Substitutions in an antibody Fv against a DUF1292 protein

The target is a DUF1292 domain-containing protein from Gammaproteobacteria: MKSVPKTGLYLSTKKVKGMRLVVEDVFAEEGDDFYLVNVIDEASKDDFSAMGDEMDGEQWEALVAEYGLVHQG

The starting Fv, with VH and VL each numbered sequentially: VH: EVQLVESGGGLVQPGRSLRLSCTASGFSFSSAWMSWVRQAPGKGLEWVAEIDIDNLEIHTEYAESVKGRFTISRDDSKSIVYLQMNSLRTEDTALYYCTRVVNRLISLDVSDAIFMDVWGKGTTVTVSS VL: DIQMTQSPSSVSASVGDRVTITCRASQSISSYLNWYQQKPGKAPKLLIYAASRLQGGVPSRFSGSGSGTDFTLTISSLQPEDFASYFCQQTKSDVFTFGGGTKVEME

Structure prediction before any mutation:
């Protein structure tokens, strides 16, 4: 089983228009090879009217690769 | 609630300077991209300037019509974005809006979206002799 | 800069009508296209981003379509509060460009 992503802030390392996103939650059940992450842009994290996006592991890894996302802590 | 409040507009003569301020509240200002958009009386919308945050540096962009004359800046400790307008011309006469710019990931595609989801009420700048 | 050509510049319509507004980009902008509504004396309000995604709180009678260079905003059944000006905007490039606007007015 792959380790699940950490929650918290991720920054893009590729010099394309900067991206700041927050993994709010990671959902994985014991025995599953599958996880879901809930992601929102950092600016919207405190806006109760804003909705984040839920994505699976393949979608998340694709975003990490495309934007060079690095967890900040 | 998310709010943007512009101030600093007024009547000025051509060639003079003016600084607009936009005070933000209700969101994580230090992580937000901010922009100015203007609207001349009876005309459409014209994007003026943008200040965004990258991991290592602040980036600014300007419309060609204002490049070299206007400077966008921000003070994250006060949650304020500024527009310094130098060498003003009569064609700069407009209602100036402050906007929040969002860069959001699209969950079904590996792509992003960039849009202006919050607008202030604007502050009027009139440049005339 | 990427130029945005919006048509028509105005349209007269009645409550209940279907209204279609088009926007054409001078080069491909993929789906980096937003639509804004502006009522007289008010700030613009985001309706649609990424060509076809409805902003929260926007009625489902609004829809957007298109990609590349040709985009459409449709109001399926015009309501009294929809008489306003509408603007498209591209955000593909670092210089965000608006279309010239379409005024939707009664009659």
């Amino acid at each position: 089983m792959k380790s699940v992503p950490k929650t918290g802030l991720y920054l893009s390392t590729k010099k394309v228009k900067g991206m700041r996103l927050v993994v709010e939650d990671v959902f994985a059940e014991e025995g599953d090879d599958f996880y879901l992450v809930n992601v929102i842009d950092e600016a919207s994290k405190d806006d109760f009217s804003a909705m984040g996006d839920e994505m699976d592991g393949e979608q998340w890894e694709a975003l990490v690769a495309e934007y060079g996302l690095v967890h900040q802590g | 609630e998310v709010q943007l409040v512009e101030s600093g507009g007024g009547l000025v003569q051509p060639g003079r300077s003016l600084r607009l301020s936009c005070t933000a509240s209700g969101f994580s200002f230090s992580s937000a991209w901010m922009s100015w958009v203007r609207q001349a009386p009876g005309k459409g919308l014209e994007w003026v300037a943008e200040i965004d945050i990258d991991n290592l540096e602040i980036h600014t962009e300007y419309a060609e019509s204002v490049k070299g004359r206007f400077t966008i800046s921000r003070d994250d400790s006060k949650s304020i974005v500024y527009l310094q307008m130098n060498s003003l011309r009569t064609e700069d006469t407009a209602l100036y809006y402050c906007t929040r710019v969002v860069n959001r990931l699209i969950s079904l595609d590996v792509s992003d979206a960039i849009f202006m989801d919050v607008w202030g009420k604007g502050t009027t700048v009139t440049v005339s002799s | 800069d990427i130029q945005m050509t919006q048509s028509p510049s105005s349209v007269s319509a009645s409550v209940g009508d279907r209204v279609t507004i088009t926007c054409r980009a001078s080069q491909s902008i993929s789906s980096y296209l937003n639509w804004y509504q502006q009522k007289p004396g008010k700030a613009p309000k985001l309706l649609i981003y990424a060509a076809s995604r409805l902003q929260g709180g926007v009625p489902s009678r609004f829809s957007g379509s298109g990609s590349g260079t040709d985009f459409t905003l449709t109001i399926s059944s015009l309501q009294p509060e929809d008489f306003a000006s509408y603007f498209c905007q591209q955000t593909k490039s670092d210089v965000f460009t608006f279309g010239g606007g379409t005024k939707v007015e009664m009659e």

However plausible they seem, the structures and binding effects described here are computed predictions, not measurements.

1. Q: If VH Val102Asn is made in CDR-H3, would you expect a stronger or weaker binder? A: Weaker, by prediction. Neither the starting design nor this variant can be placed reliably on the target, so contacts cannot explain why the polar amide fares worse.

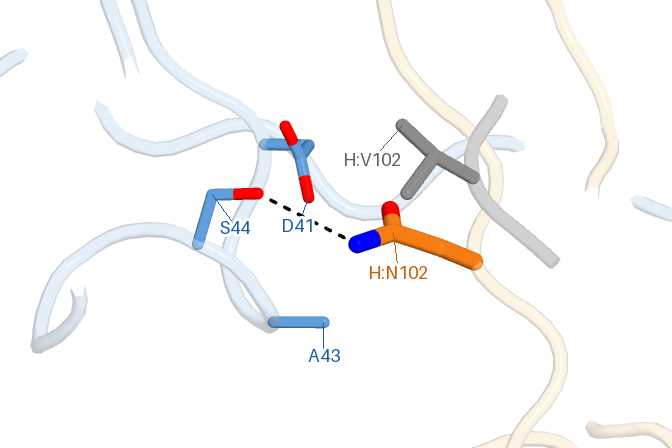
VH Val102Asn, with the old side chain in gray, the new one in orange, and target Asp41, Ala43 and Ser44 in blue. These views use one predicted model apiece and draw its polar contacts as dashes; the text follows the consensus of the predictions, so the two can differ.

2. Q: Is the VH Ser111Glu variant a weaker or stronger partner for the target? A: Weaker, the prediction suggests. CDR-H3 gains a negative charge, but the binding arrangement remains uncertain.

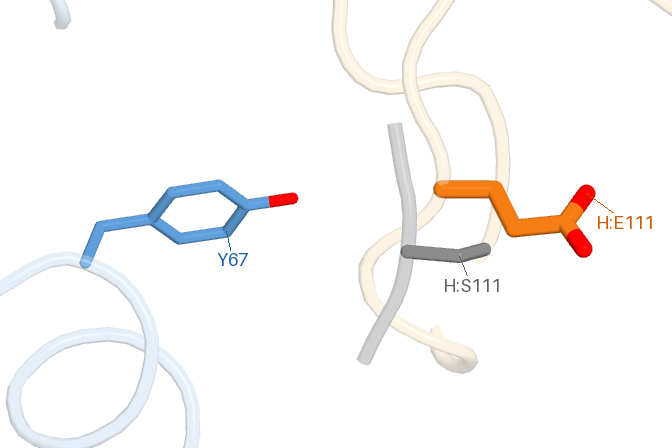
VH Ser111Glu with target Tyr67.

3. Q: Is the VH Ala32Glu variant a poorer binder than the parent sequence? A: Yes, it is predicted to be poorer. A long acidic side chain replaces a methyl group in CDR-H1, with no dependable structure to show what it meets.

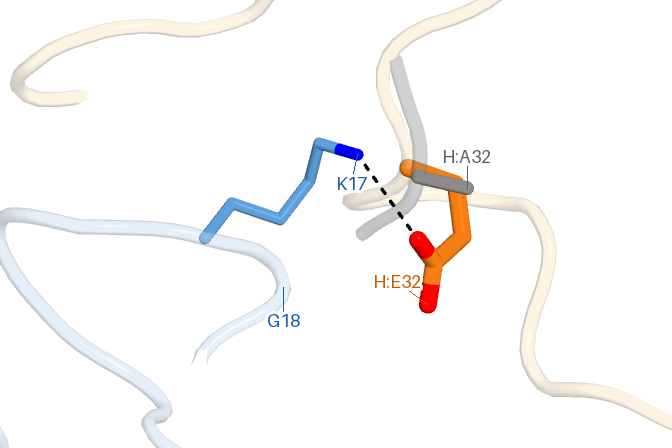
VH Ala32Glu with target Lys17 and Gly18, the old binder overlaid on the new pose.

4. Q: Where would you sort VH Arg104Lys: stronger binder, weaker binder or no change? A: Weaker binder, as computed. This CDR-H3 position keeps its positive charge and loses its guanidinium group. The complex is still too uncertain to assign contacts.

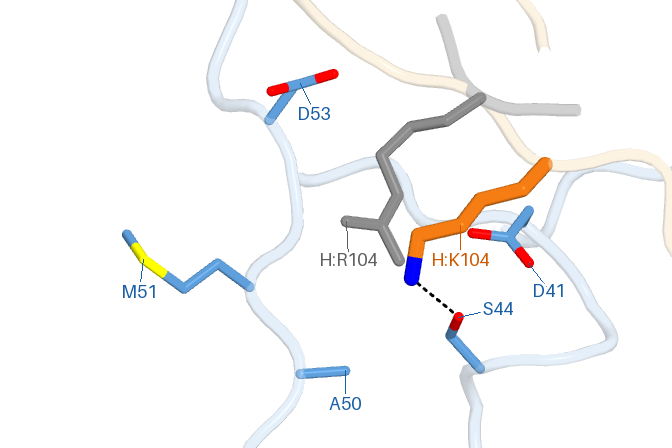
VH Arg104Lys with target Asp41, Ser44 and Asp53.

5. Q: Does VH Ser31Tyr compromise recognition of the target? A: Yes, predicted recognition suffers. Adding an aromatic ring to CDR-H1 leaves the docking unresolved.

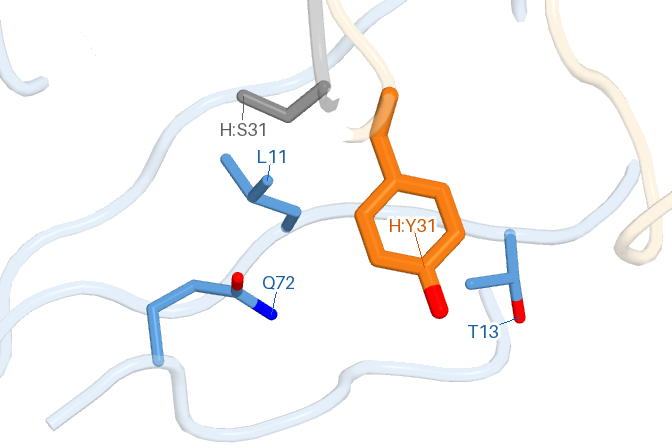
VH Ser31Tyr with target Leu11, Thr13 and Gln72, the old binder overlaid on the new pose.

6. Q: With VH Ile114Pro, would you call the result a stronger or weaker binder? A: Weaker, in the model. Proline may constrain the CDR-H3 backbone unfavorably, though there is no trustworthy complex to check this against.

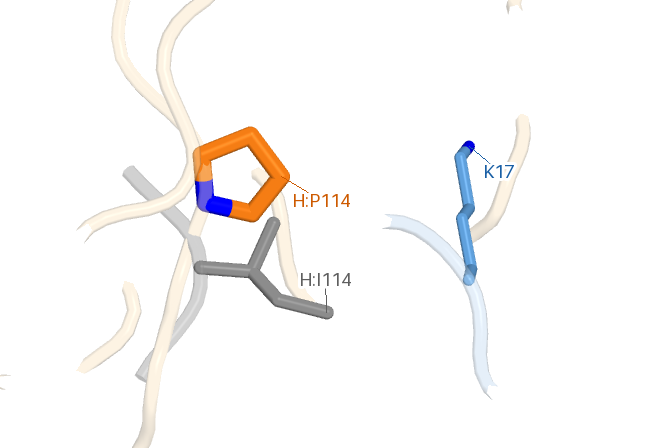
VH Ile114Pro with target Lys17.

7. Q: Is the VH Ile114Asp variant a weaker or stronger partner? A: Weaker, it appears from the prediction. Contacts again offer no explanation, but since both proline and aspartate fall behind isoleucine, the position may prefer a sizeable hydrophobic side chain.

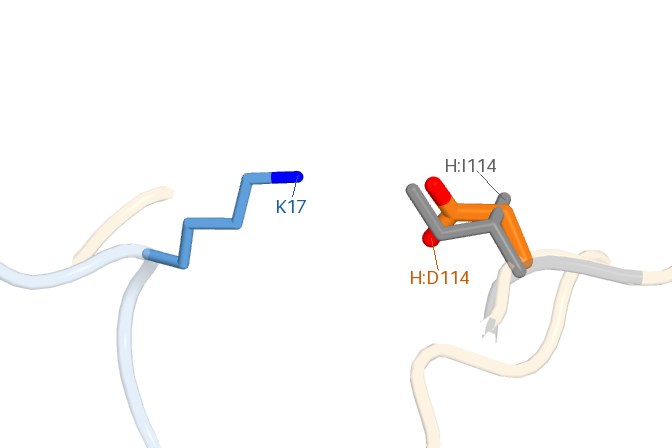
VH Ile114Asp with target Lys17, the old binder overlaid on the new pose.

8. Q: Is the VH Arg100Gly variant a poorer binder than the parent sequence? A: Yes, it is expected to be poorer. Glycine removes a charged side chain at the base of CDR-H3, and the fit to the target stays undefined. The starting design is still the parent sequence.

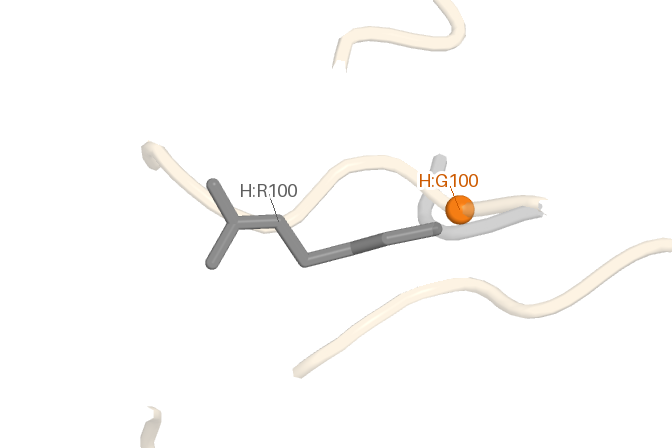
VH Arg100Gly, the old binder overlaid on the new pose, with no target residue near enough to draw.

9. Q: Which bin takes VH Trp33Leu: stronger binder, weaker binder or no change? A: Stronger binder, by a large predicted margin. The Fv now adopts a well-defined pose, with this CDR-H1 leucine resting against target Lys17 and Gly18. Glycine allows a close approach to the target backbone, and leucine probably fits where the broad indole cannot. This variant becomes the parent sequence.

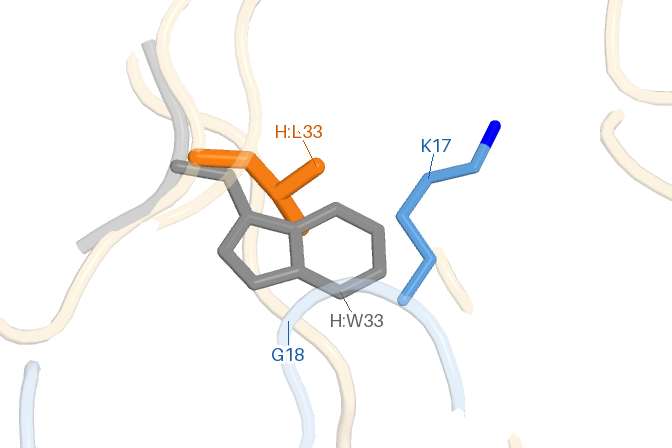
VH Trp33Leu with target Lys17 and Gly18.

10. Q: Does VH Leu33Tyr compromise recognition? A: Yes, modelled recognition falls sharply. Tyrosine still touches target Lys17 and Gly18, but the Fv shifts. The VH Ser30 backbone gains a hydrogen bond to target Arg20, while VH Asp54 meets target Lys15 and bonds to the backbone of target Val16. In exchange, VH Ser31, Asp52 and Ile53 lose their packing against target Glu42, Lys17 and Arg20, respectively. With tryptophan also faring badly, aromatic rings seem too bulky here. Leucine stays.

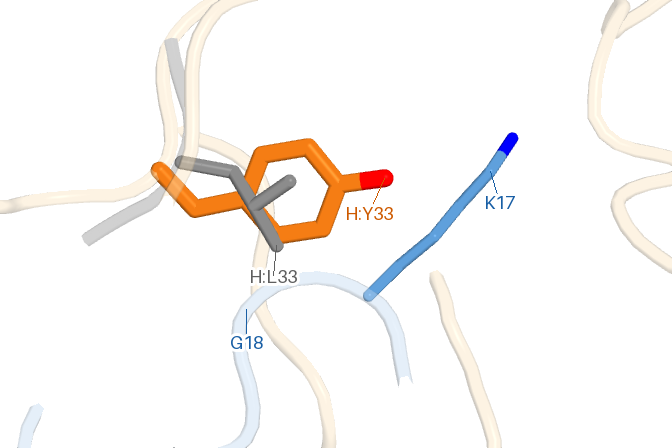
VH Leu33Tyr with target Lys17 and Gly18, the old binder overlaid on the new pose.

11. Q: If VH Arg104Met + VL Arg53Asn is made, is the result a stronger or weaker binder? A: Far weaker, by prediction. In the parent sequence, VH Arg104 forms a salt bridge with target Asp41 and a hydrogen bond to target Ser44, while VL Arg53 in CDR-L2 pairs with target Asp53. Neutral replacements cannot form those salt bridges, and the variant has no reliable pose. The cost cannot be divided between the substitutions.

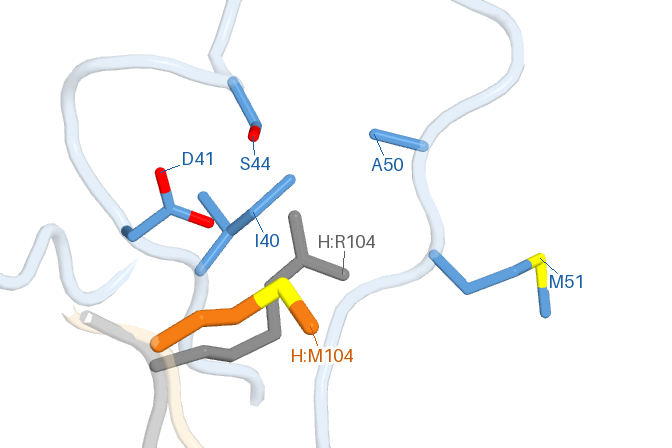
VH Arg104Met with target Ile40, Asp41 and Ser44.

12. Q: Is the VH Arg104His variant a weaker or stronger partner? A: Much weaker, the model suggests. This substitution alone leaves the docking uncertain. Histidine is shorter and mostly uncharged, so it probably cannot reproduce arginine's links to target Asp41 and Ser44.

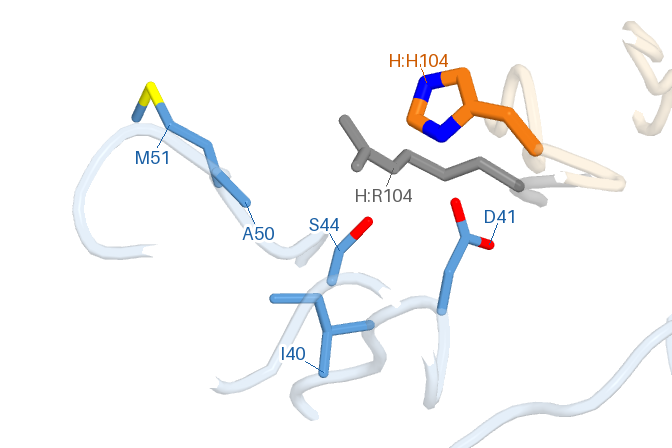
VH Arg104His with target Ile40, Asp41 and Ser44.

13. Q: Is VH Ser107Thr + VL Tyr32Phe a poorer binder than the parent sequence? A: Yes, far poorer as computed. In CDR-H3, threonine keeps serine's backbone and side-chain hydrogen bonds to target Asp53 and its contact with target Met55, and also reaches target Gln59. VL Tyr32 in CDR-L1 only grazes target Tyr67, and phenylalanine makes no lasting contact. These local changes hardly explain the drop. Elsewhere, VH Val102 loses touch with target Asp41 and VH Asn103 with target Met19, so either substitution may disturb how CDR-H3 sits. Neither is kept.

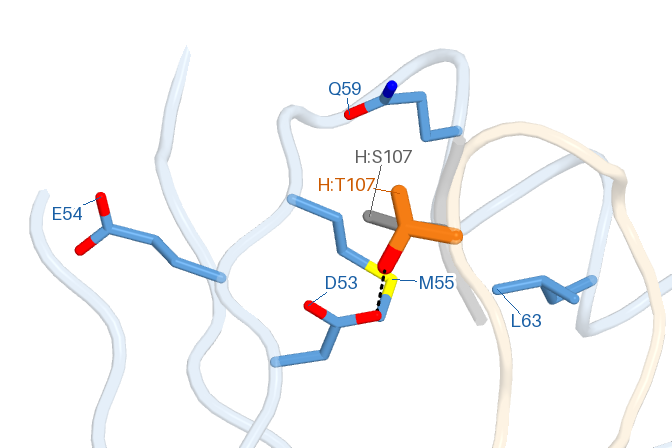
VH Ser107Thr with target Asp53, Met55 and Gln59.

14. Q: How would you sort VH Leu56Asn + VH Ser107Lys: stronger binder, weaker binder or no change? A: Stronger binder, by prediction. In CDR-H2, leucine has no consistent partner, whereas asparagine lies against target Lys15 and hydrogen-bonds to the backbone of target Val16. Lysine gives up serine's side-chain hydrogen bond to target Asp53 but keeps the backbone one, and lies along target Asp53 and Met55 without a salt bridge. VH Asn55 also gains contact with target Leu11 and a hydrogen bond to target Arg20, and VH Arg104 now touches target Ile40. An amide plausibly suits exposed backbone, but neither substitution can be credited alone. Both enter the parent sequence.

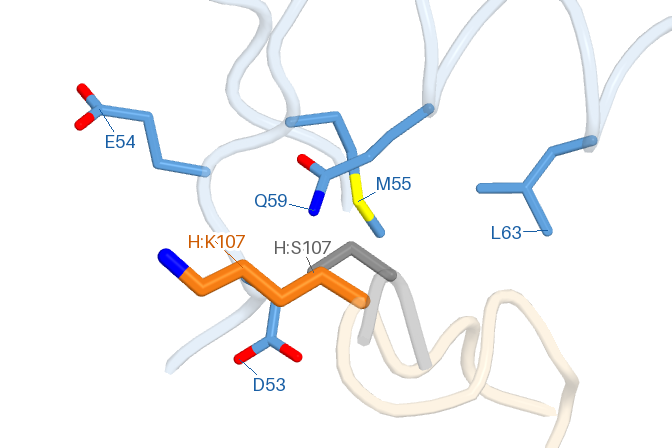
VH Ser107Lys with target Asp53, Glu54 and Met55.

15. Q: Does VH Val102Glu + VH Arg104Pro compromise recognition? A: Yes, severely in the model, and no dependable pose remains. Valine sits against target Asp41, where glutamate would probably be repelled. Proline removes the salt bridge to that same aspartate and restricts the loop backbone. Either or both could be responsible.

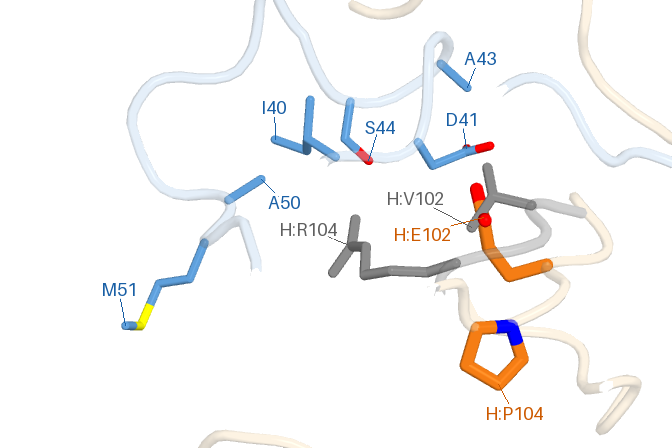
VH Val102Glu + VH Arg104Pro with target Ile40, Asp41, Ala43 and Ser44.

16. Q: If VH Arg104Ala is made, would you expect a stronger or weaker binder? A: Far weaker, as computed, with the pose no longer defined. A methyl group offers neither the charge nor the reach with which arginine engages target Ile40, Asp41 and Ser44, which suggests that the side chain itself anchors the loop.

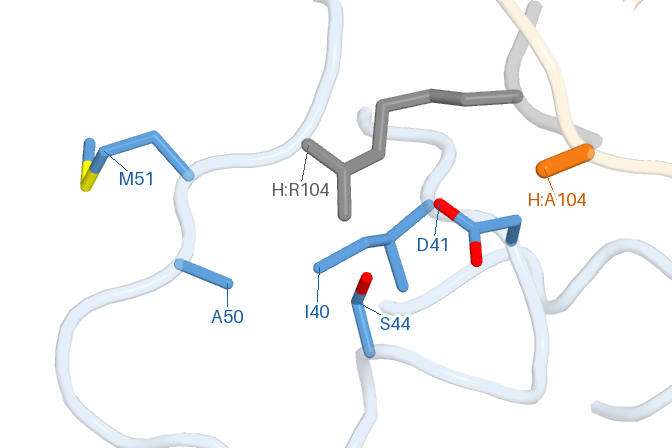
VH Arg104Ala with target Ile40, Asp41 and Ser44.

17. Q: Is VH Lys107Ser + VH Ser111Glu a weaker or stronger partner? A: Much weaker, the prediction indicates. Serine retains lysine's contacts and adds hydrogen bonds to target Asp53, Gln59 and the Glu54 backbone. At VH position 111, old and new residues alike merely brush target Leu63 and Tyr67. However, VH Arg104 loses its packing against target Ile40 and Asp41, as does VH Leu105 against target Val39. The extra hydrogen bonds may not repay looser packing, and a more negative loop may suit this acidic target less well. The effects cannot be separated, and the parent sequence stands.

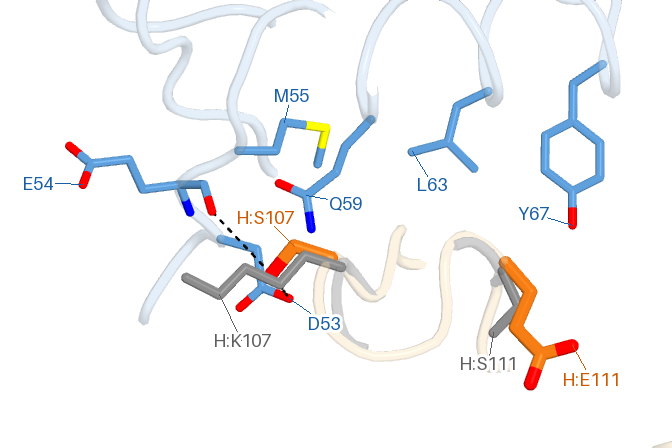
VH Lys107Ser + VH Ser111Glu with target Asp53, Glu54, Met55, Gln59, Leu63 and Tyr67.

18. Q: Is the VH Arg104Ile variant a poorer binder than the parent sequence? A: Yes, it is predicted to be far poorer, and its placement becomes unreliable. Isoleucine supplies hydrophobic bulk, which apparently cannot stand in for the salt bridge to target Asp41 and the hydrogen bond to target Ser44.

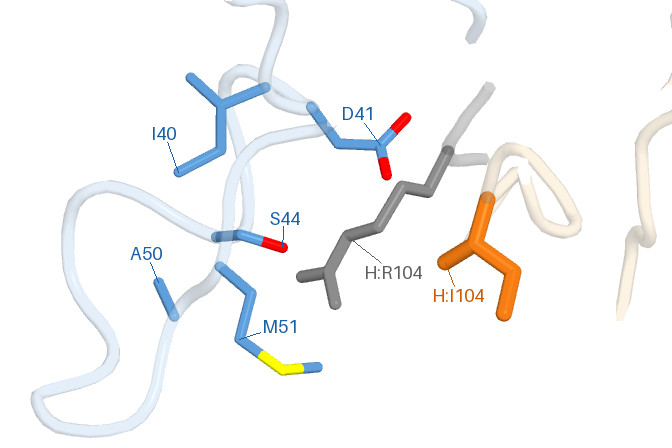
VH Arg104Ile with target Ile40, Asp41 and Ser44.

The best design overall comes from step 14. It carries VH Trp33Leu + Leu56Asn + Ser107Lys and is predicted to bind far better than the start, with a confidently modelled interface: VH: EVQLVESGGGLVQPGRSLRLSCTASGFSFSSALMSWVRQAPGKGLEWVAEIDIDNNEIHTEYAESVKGRFTISRDDSKSIVYLQMNSLRTEDTALYYCTRVVNRLIKLDVSDAIFMDVWGKGTTVTVSS VL: DIQMTQSPSSVSASVGDRVTITCRASQSISSYLNWYQQKPGKAPKLLIYAASRLQGGVPSRFSGSGSGTDFTLTISSLQPEDFASYFCQQTKSDVFTFGGGTKVEME

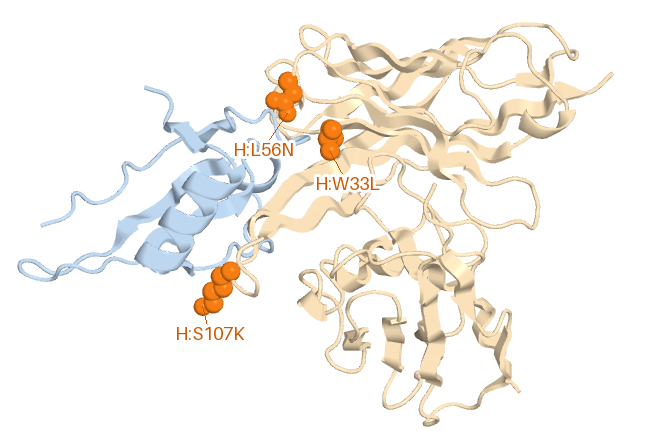
The final complex, with the target in pale blue, the binder in pale orange and the side chains that differ from the start as orange spheres.

What does this target want from a binder? The predictions favor arginine at VH 104, facing target Asp41 and Ser44, and a moderately sized aliphatic side chain, leucine, at VH 33 against target Lys17 and Gly18. They also favor VH Asn56 and Lys107, taken together, beside target Val16 and Asp53, respectively.

Other modelled contacts, not tested individually, complete the interface. Acidic VH Glu50 and VL Asp94 pair with target Lys17, and basic VL Arg53 with target Asp53. Hydrophobic VH Leu105 nestles among target Leu21, Val39, Leu63 and Tyr67, VH Val110 covers target Ala62 and Leu63, and VH Asp112 hydrogen-bonds to target Tyr67.

The predictions argue against bulky aromatics at VH 33 and every replacement tried at VH 104. Variants that add an acidic residue or a proline to CDR-H3 also fare worse, as do those that gain hydrogen bonds while giving up established packing.